# A minibinder for a Rikenellaceae pyridoxamine 5'-phosphate oxidase domain protein

A leucine at the end of a short helix, flanked by an isoleucine and a nearby phenylalanine, marks a hydrophobic site on the target, a pyridoxamine 5'-phosphate oxidase putative domain-containing protein from Rikenellaceae. A 74-residue minibinder meets this site with its second and third helices. All structures and binding outcomes here are computed, and none is measured.

Target sequence: MRFIGRHRVMTLAATSTEGELWCCNLFYASIAPGKAFPGGALVFTSPEKTLHATYMTENPSVAGSIVLESKVVGKLQGLQLQGTVIRADTNPVLCETAKKAYLKRFPFAALILSDLWVLAISRLKYTDNTLGFGTKLHWPAEAGNTVR

Starting binder: GLREEARRIFRAVRSALQEAIANGEGNTDLARQVLRNTERLFAAVDDVSPEEAYRNARLAEDALGHWEFQYSDQ

Structure prediction before any mutation:
Amino acid sequence: MRFIGRHRVMTLAATSTEGELWCCNLFYASIAPGKAFPGGALVFTSPEKTLHATYMTENPSVAGSIVLESKVVGKLQGLQLQGTVIRADTNPVLCETAKKAYLKRFPFAALILSDLWVLAISRLKYTDNTLGFGTKLHWPAEAGNTVR
Amino acid sequence: GLREEARRIFRAVRSALQEAIANGEGNTDLARQVLRNTERLFAAVDDVSPEEAYRNARLAEDALGHWEFQYSDQ
């Protein structure tokens, strides 16, 4: 979670129902894990006409990635995730929460209003080479295993 | 000063958005929204403190940058 809060851009991969893939870079804000989102959520904006929004409307299952790039391999950090996207405007409480989170991170968004989307995280894998080369943390943890 | 720097930023943002709209590039509905908001803030440049004028100009500049990154597809 700390890594997610320190970054502002994710790569999101969406698929059509026909299996076609598209990948885009999006500014995001975060919603901390809680009852509504046990793994947390990511909030981003996109009008419906974009290719990824077209795909997300057909098929809400997405994958995503956030990477801290470094020239030094031992300092690389990265997050891979899966989840489902929904439009924030389908639920008034969610819409208010998502809007508040997004505007707090990006005050300029008041000048460029677009549809809000929420990615509910269902799986993530965090790699942080600064904690020992190849150190990985998973959520949720697999049955019978501890976090690696 | 800061007010004159704010004017320079507002003019640059306005010019960039006008060019993008004229060329039909990217999401022009959102570009028009940023342009309208930029012009509203620019019209008030003398009605606020120099510090606020500069902050407003930077806000418009950031909105343009966001539009360029997410919505200016070619």
């Amino acid at each position: 979670m700390r890594f997610i809060g320190r970054h502002r851009v994710m790569t999101l991969a969406a698929t059509s129902t026909e299996g076609e893939l598209w990948c885009c870079n999006l500014f995001y804000a975060s919603i901390a894990p809680g009852k509504a989102f046990p793994g947390g959520a990511l909030v981003f904006t996109s009008p419906e006409k974009t290719l990824h929004a077209t795909y997300m409307t057909e098929n809400p299952s997405v994958a995503g990635s956030i990477v801290l790039e470094s020239k030094v391999v031992g300092k690389l950090q990265g997050l891979q995730l899966q989840g489902t996207v929904i439009r924030a405007d389908t639920n008034p409480v969610l819409c208010e929460t998502a809007k508040k989170a997004y505007l707090k991170r990006f005050p300029f968004a008041a000048l460029i209003l677009s549809d809000l989307w929420v990615l509910a995280i269902s799986r993530l894998k965090y790699t942080d080479n600064t904690l020992g080369f190849g150190t990985k943390l998973h959520w949720p943890a697999e049955a019978g295993n501890t976090v690696r | 000063g800061l007010r004159e720097e704010a004017r320079r930023i507002f003019r640059a943002v306005r010019s960039a958005l006008q060019e993008a709209i004229a060329n039909g590039e990217g999401n022009t509905d959102l570009a028009r929204q940023v342009l309208r908001n930029t012009e509203r803030l620019f019209a008030a440049v003398d009605d606020v403190s120099p510090e606020e004028a500069y902050r407003n100009a930077r806000l418009a500049e950031d909105a343009l940058g966001h539009w360029e990154f997410q919505y200016s597809d070619q």

That leucine is the target's Leu111, and its neighbours are Ile112 and Phe108. Beside them lie strand residues including Asn25, Phe27 and Thr45. Each round makes one substitution in the parent, meaning the best design so far.

## Round 1: Val34Trp

Val34, on the binder's helix 2, rests against the target's Ile112. With Val34Trp, predicted association is strongly disfavored relative to the parent. The model cannot place the variant reliably, so its contacts are unknown, but an indole is probably too large for this space.

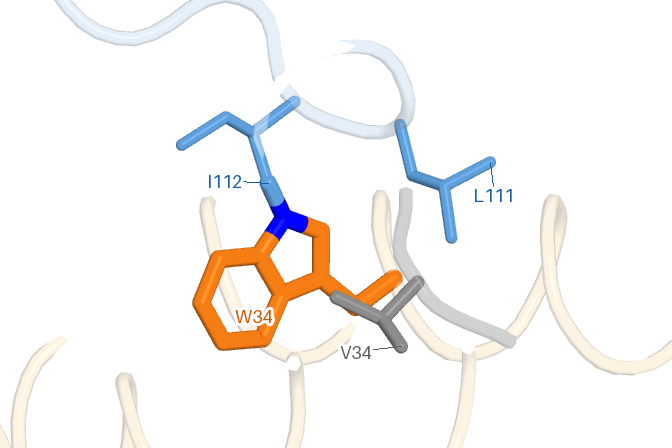
Val34Trp near the target's Leu111 and Ile112, with the old side chain in gray, the new one in orange and target residues in blue. Throughout, dashed lines are the polar contacts of just the one model drawn; a bond that most other predictions lack is treated as absent in the text.

## Round 2: Ala63Met

Ala63, on binder helix 3, sets its methyl group against the target's Leu111. The predicted affinity conferred by Ala63Met trails the parent's by a wide margin. No dependable complex emerges. The helix likely sits too close to the target here to admit a long side chain.

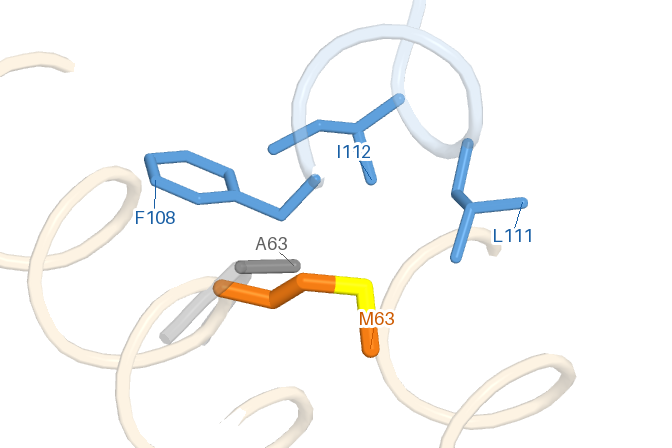
Ala63Met with the target's Phe108, Leu111 and Ile112.

## Round 3: Leu59Met

Leu59, on binder helix 3, covers the target's Pro107 and Phe108. The Leu59Met variant is expected to keep roughly the parent's affinity, and is not adopted. Methionine retains Pro107, while the binder's Ala63 picks up Phe108, so the packing seems merely redistributed.

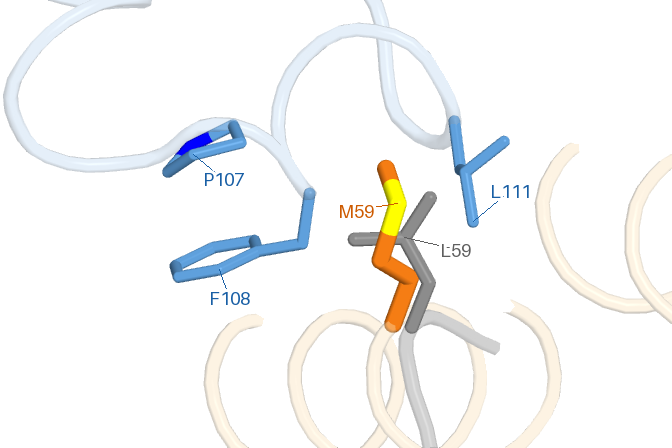
Leu59Met with the target's Pro107, Phe108 and Leu111.

## Round 4: Asn37Asp

Asn37, on binder helix 2, lies against the target's Leu111 and hydrogen bonds to its backbone. Asn37Asp is a predicted setback for binding. The variant's placement is uncertain. If the amide donates its bond to a backbone carbonyl, a carboxylate could not replace it.

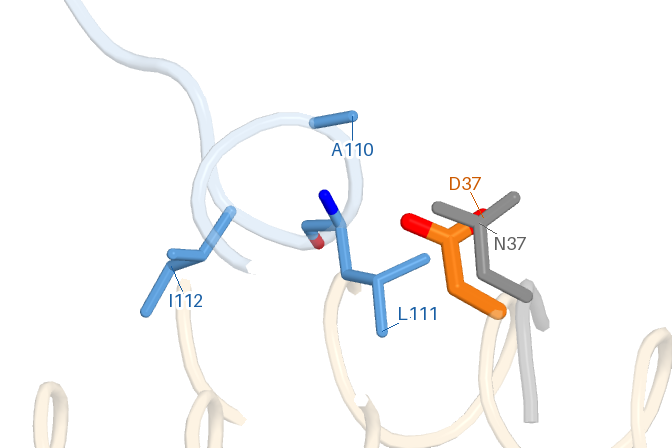
Asn37Asp with the target's Ala110, Leu111 and Ile112.

## Round 5: Val34Leu

The binder's Val34 contacts only Ile112 on the target. For the binder carrying Val34Leu, modelled association is favored over the parent, and this variant becomes the new parent.

Leucine spans both Leu111 and Ile112. Elsewhere, the binder's Ala63 gains the target's Phe108, and its Tyr71 trades contact with Ile112 for a hydrogen bond to the target's Ser114. One extra carbon plausibly fills space that valine leaves open, without the bulk of tryptophan.

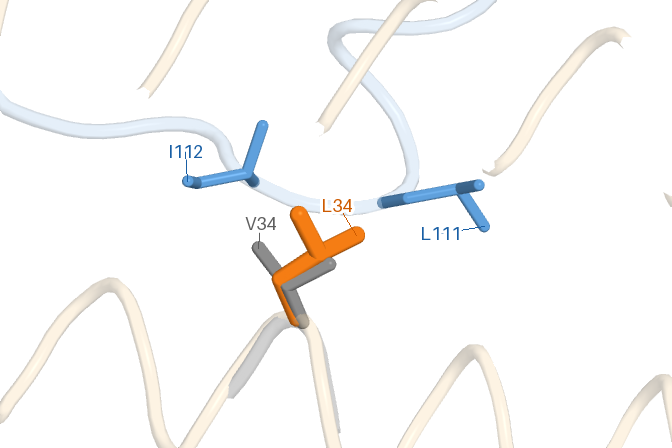
Val34Leu with the target's Leu111 and Ile112.

## Round 6: Leu59Ala

In this parent, the binder's Leu59 touches the target's Pro107, Phe108 and Leu111. The computed affinity with Leu59Ala about equals the parent's, and leucine stays. Alanine only grazes Phe108 and Leu111, which suggests that leucine's packing here contributes little.

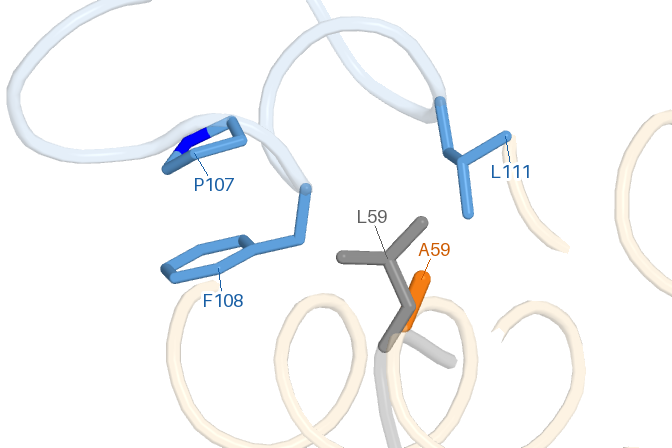
Leu59Ala with the target's Pro107, Phe108 and Leu111.

## Round 7: Ala60Gln

Ala60, on binder helix 3, just brushes the target's Leu111. The Ala60Gln variant is predicted to lose a great deal of affinity. The model settles on no trustworthy arrangement. So faint an original contact explains little, though a longer, polar side chain may crowd Leu111 or the binder's own helices.

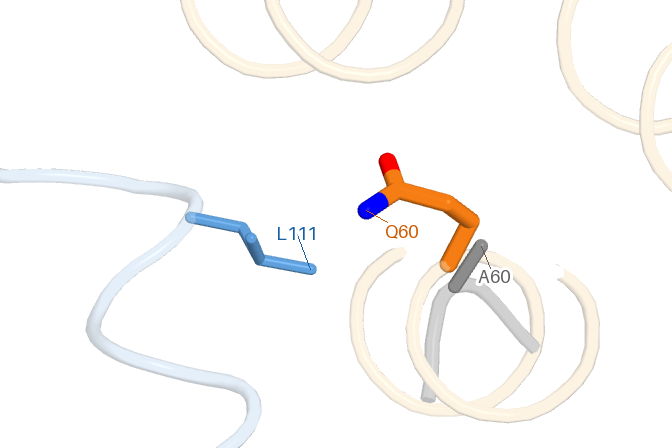
Ala60Gln beside the target's Leu111.

## Round 8: Asn37Asp with Leu34 in place

The binder's Asn37 still contacts the target's Leu111 and bonds to its backbone. Introduced into this parent, Asn37Asp is again a modelled setback for binding.

Aspartate stays against Leu111 but makes no hydrogen bond to it, and the binder's Gln33 loses its bond to the backbone of the target's Leu113. The likely cost is a negative charge left unpartnered beside a hydrophobic surface.

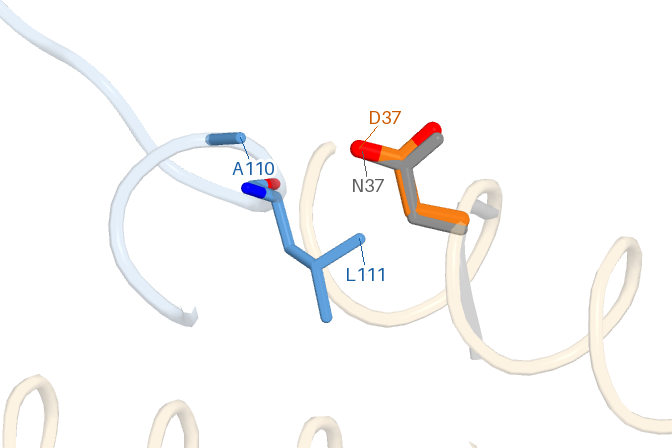
Asn37Asp with the target's Ala110 and Leu111.

## Round 9: Leu34Ser

The binder's Leu34 bridges the target's Leu111 and Ile112. With Leu34Ser, predicted association is disfavored relative to the parent.

Serine scarcely reaches either residue. The binder's Gln33 gains contact with the target's Leu113, but Leu59 slips off Leu111 and Tyr71 loses its bond to the target's Ser114. Taken with valine and tryptophan, this points to a medium-sized hydrophobic space.

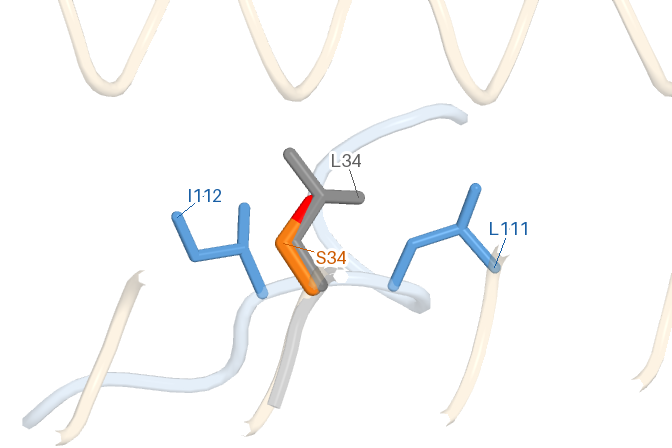
Leu34Ser with the target's Leu111 and Ile112.

## Round 10: Gln33Leu

Gln33, on binder helix 2, hydrogen bonds to the backbone of the target's Leu113. The affinity predicted for Gln33Leu roughly matches the parent's, so glutamine is retained. Leucine gives up the bond and leans on the target's Ile112. Either the new packing compensates or the bond is worth little.

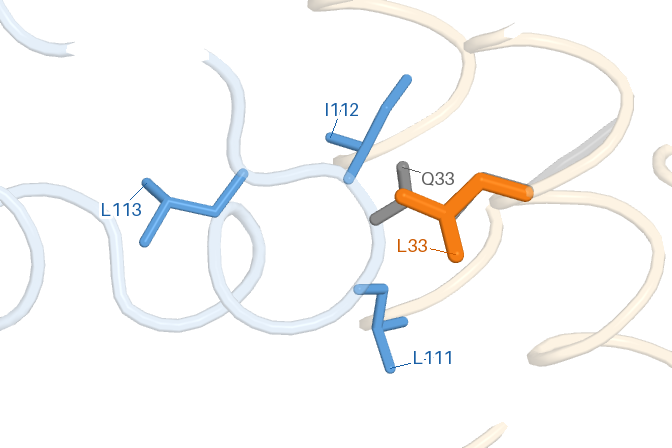
Gln33Leu with the target's Leu111, Ile112 and Leu113.

## Round 11: Ala63Phe

The binder's Ala63 now nestles against the target's Phe108 and Leu111. The Ala63Phe variant is expected to lose affinity heavily. As with methionine, no credible complex is obtained. Flexible and rigid hydrophobic groups fare alike, so size is the probable obstacle.

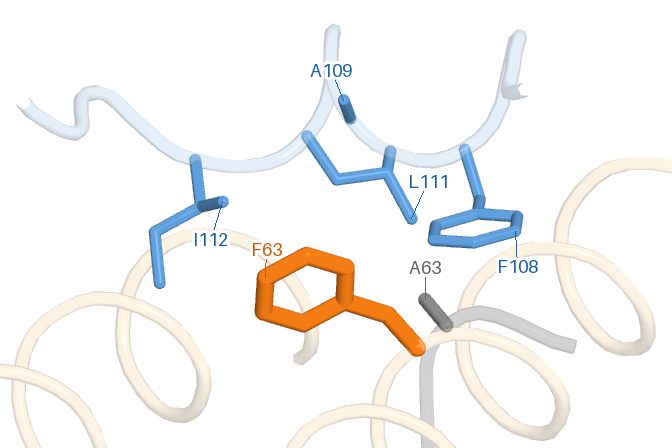
Ala63Phe with the target's Phe108, Ala109, Leu111 and Ile112.

## Round 12: Leu59Met with Leu34 in place

The binder's Leu59 lies across the target's Pro107, Phe108 and Leu111. In this parent too, Leu59Met is computed to be about neutral for binding, and is set aside. Methionine keeps only Phe108, further evidence that the exact packing at this position matters little.

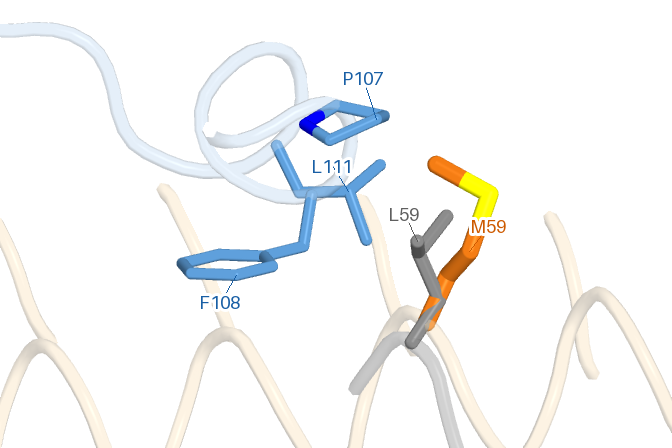
Leu59Met with the target's Pro107, Phe108 and Leu111.

## Round 13: Asp62Ile

Asp62, on binder helix 3, sits against the target's Phe108. For the binder carrying Asp62Ile, modelled association is less favorable than for the parent. Isoleucine also touches Phe108, so the contacts do not explain the loss. The position may be partly exposed to water, where a charged group is more comfortable.

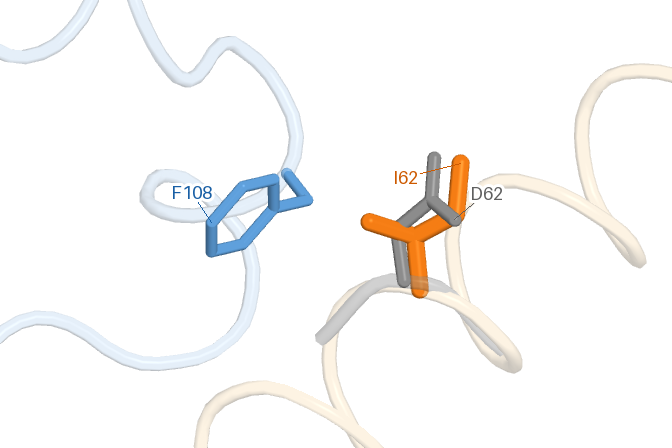
Asp62Ile beside the target's Phe108.

## Round 14: His66Phe

His66, on binder helix 3, contacts the target's Phe27 and Phe108 and hydrogen bonds to its Tyr102. The predicted affinity conferred by His66Phe exceeds the parent's, and the substitution is carried forward.

Phenylalanine keeps both aromatic neighbours and also reaches the target's Ile112, while forfeiting the bond to Tyr102. In such nonpolar surroundings, a larger ring that sheds water more easily seems to be worth more than that bond.

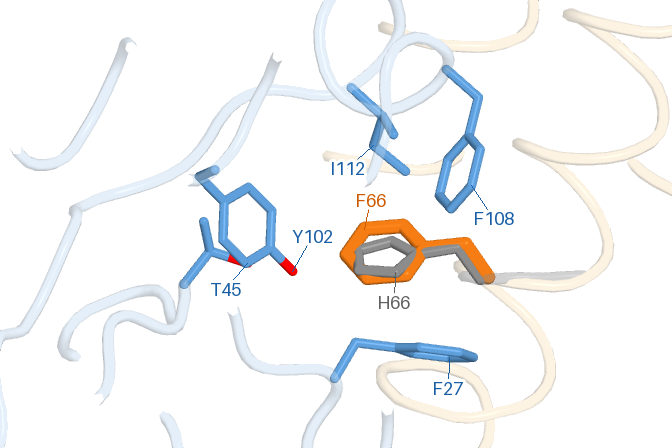
His66Phe with the target's Phe27, Thr45, Tyr102, Phe108 and Ile112.

## Round 15: Glu4Asp

Glu4, on binder helix 1, makes no lasting contact with the target. The Glu4Asp variant is predicted to keep about the parent's affinity, and is not taken up. Aspartate is likewise out of contact and carries the same charge, which presumably leaves the interface undisturbed.

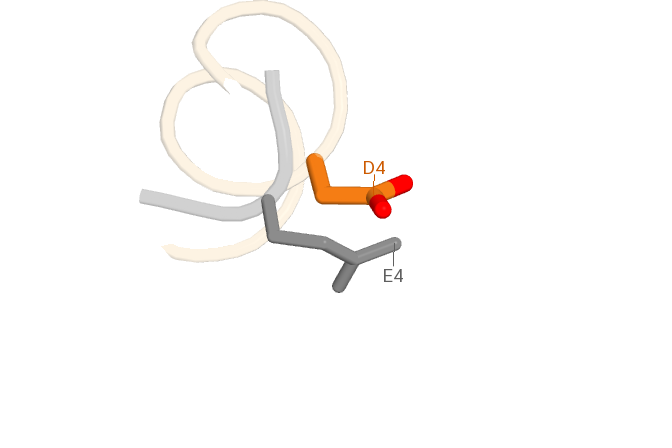
Glu4Asp, with no target residue near enough to draw.

## Round 16: Glu52Gln

Glu52, early in binder helix 3, also lies clear of the target. Glu52Gln is an essentially neutral change for predicted binding, and the parent stands. Glutamine stays out of contact. The binder's Tyr71 loses a hydrogen bond to the backbone of the target's Thr45, apparently at little cost.

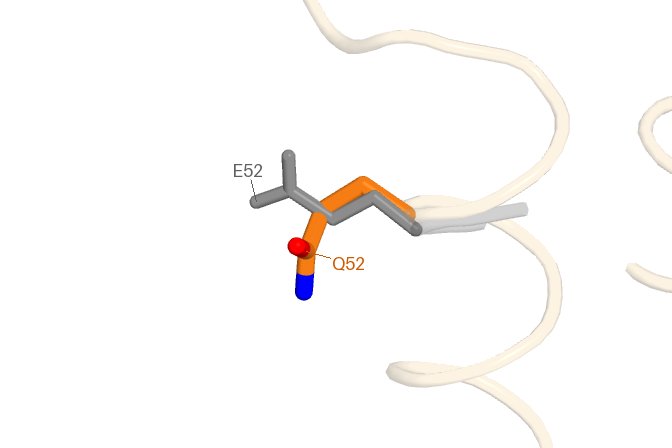
Glu52Gln, with no target residue close enough to show.

## Round 17: Ser72Lys

Ser72, at the end of binder helix 3, has no persistent partner on the target. With Ser72Lys, computed association is favored over the parent, and the variant takes its place.

Lysine finds no persistent partner either. However, the binder's terminal Gln74 leaves the target's Thr50 and settles against Asn25, hydrogen bonding to its backbone. The benefit may be indirect, with lysine steadying the end of the helix and repositioning the tail.

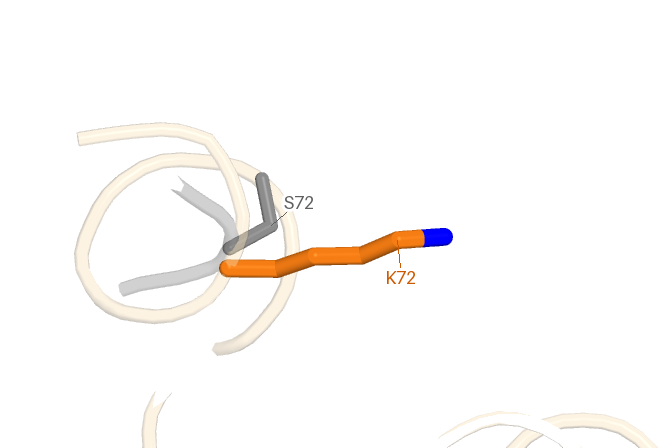
Ser72Lys, with no target residue within drawing range.

## Round 18: Asn37His

The binder's Asn37 retains its contact and backbone hydrogen bond with the target's Leu111. The modelled affinity with Asn37His trails the parent's.

Histidine touches Leu111 without making the bond, and a new contact between the binder's Gln74 and the target's Cys24 does not make up the difference. Since histidine and aspartate both fall short, the missing hydrogen bond is a likelier common cause than negative charge alone.

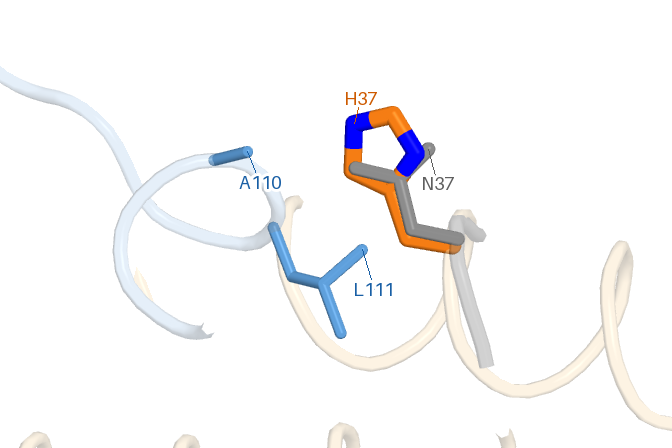
Asn37His with the target's Ala110 and Leu111.

## Round 19: Gln70Thr

Gln70, on binder helix 3, lies along the target's Leu26 and Phe27 and hydrogen bonds to the backbones of Phe27 and Thr45. The Gln70Thr variant is predicted to lose affinity.

Threonine makes only glancing contact with Phe27, the backbone bonds disappear, and the binder's Gln74 no longer rests against the target's Asn25. Though polar, threonine is probably too short to reach the strands as glutamine does.

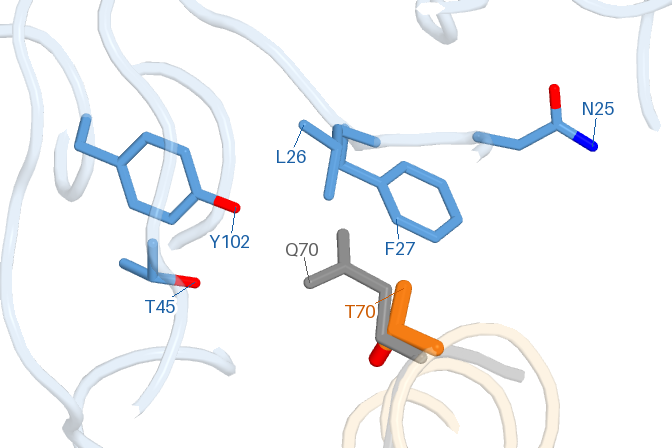
Gln70Thr with the target's Asn25, Leu26, Phe27, Thr45 and Tyr102.

## The resulting design

The best design overall combines Val34Leu, His66Phe and Ser72Lys. It is predicted to bind far better than the starting binder, and its interface is modelled with confidence.

Final binder: GLREEARRIFRAVRSALQEAIANGEGNTDLARQLLRNTERLFAAVDDVSPEEAYRNARLAEDALGFWEFQYKDQ

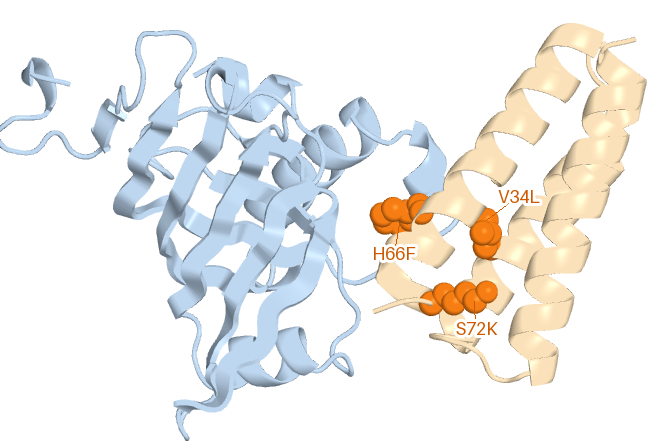
The whole final complex, with the target in pale blue, the binder in pale orange and side chains that differ from the start as orange spheres.

## What this target wants from a binder

The predictions favor closely fitted hydrophobic side chains around the target's Phe27, Phe108, Leu111 and Ile112. Binder position 34 does best with leucine, ahead of valine, serine and tryptophan, and position 66 prefers phenylalanine to histidine. Positions 60 and 63 favor alanine, as every enlargement tried there brings a large predicted loss.

They also favor amides that reach the target's backbone: Asn37 for Leu111, and Gln70 for Phe27 and Thr45. Aspartate or histidine at 37 and threonine at 70 are best avoided. Aspartate is preferred to isoleucine at 62, so a hydrophobic neighbour does not always call for a hydrophobic partner. Lysine is preferred to serine at 72, perhaps through the tail.

Binder positions 33 and 59 tolerate the substitutions tried, as do the noncontacting 4 and 52. Leu30, Leu41, Trp67, Phe69 and Tyr71 also line the modelled interface, but their preferences remain untested.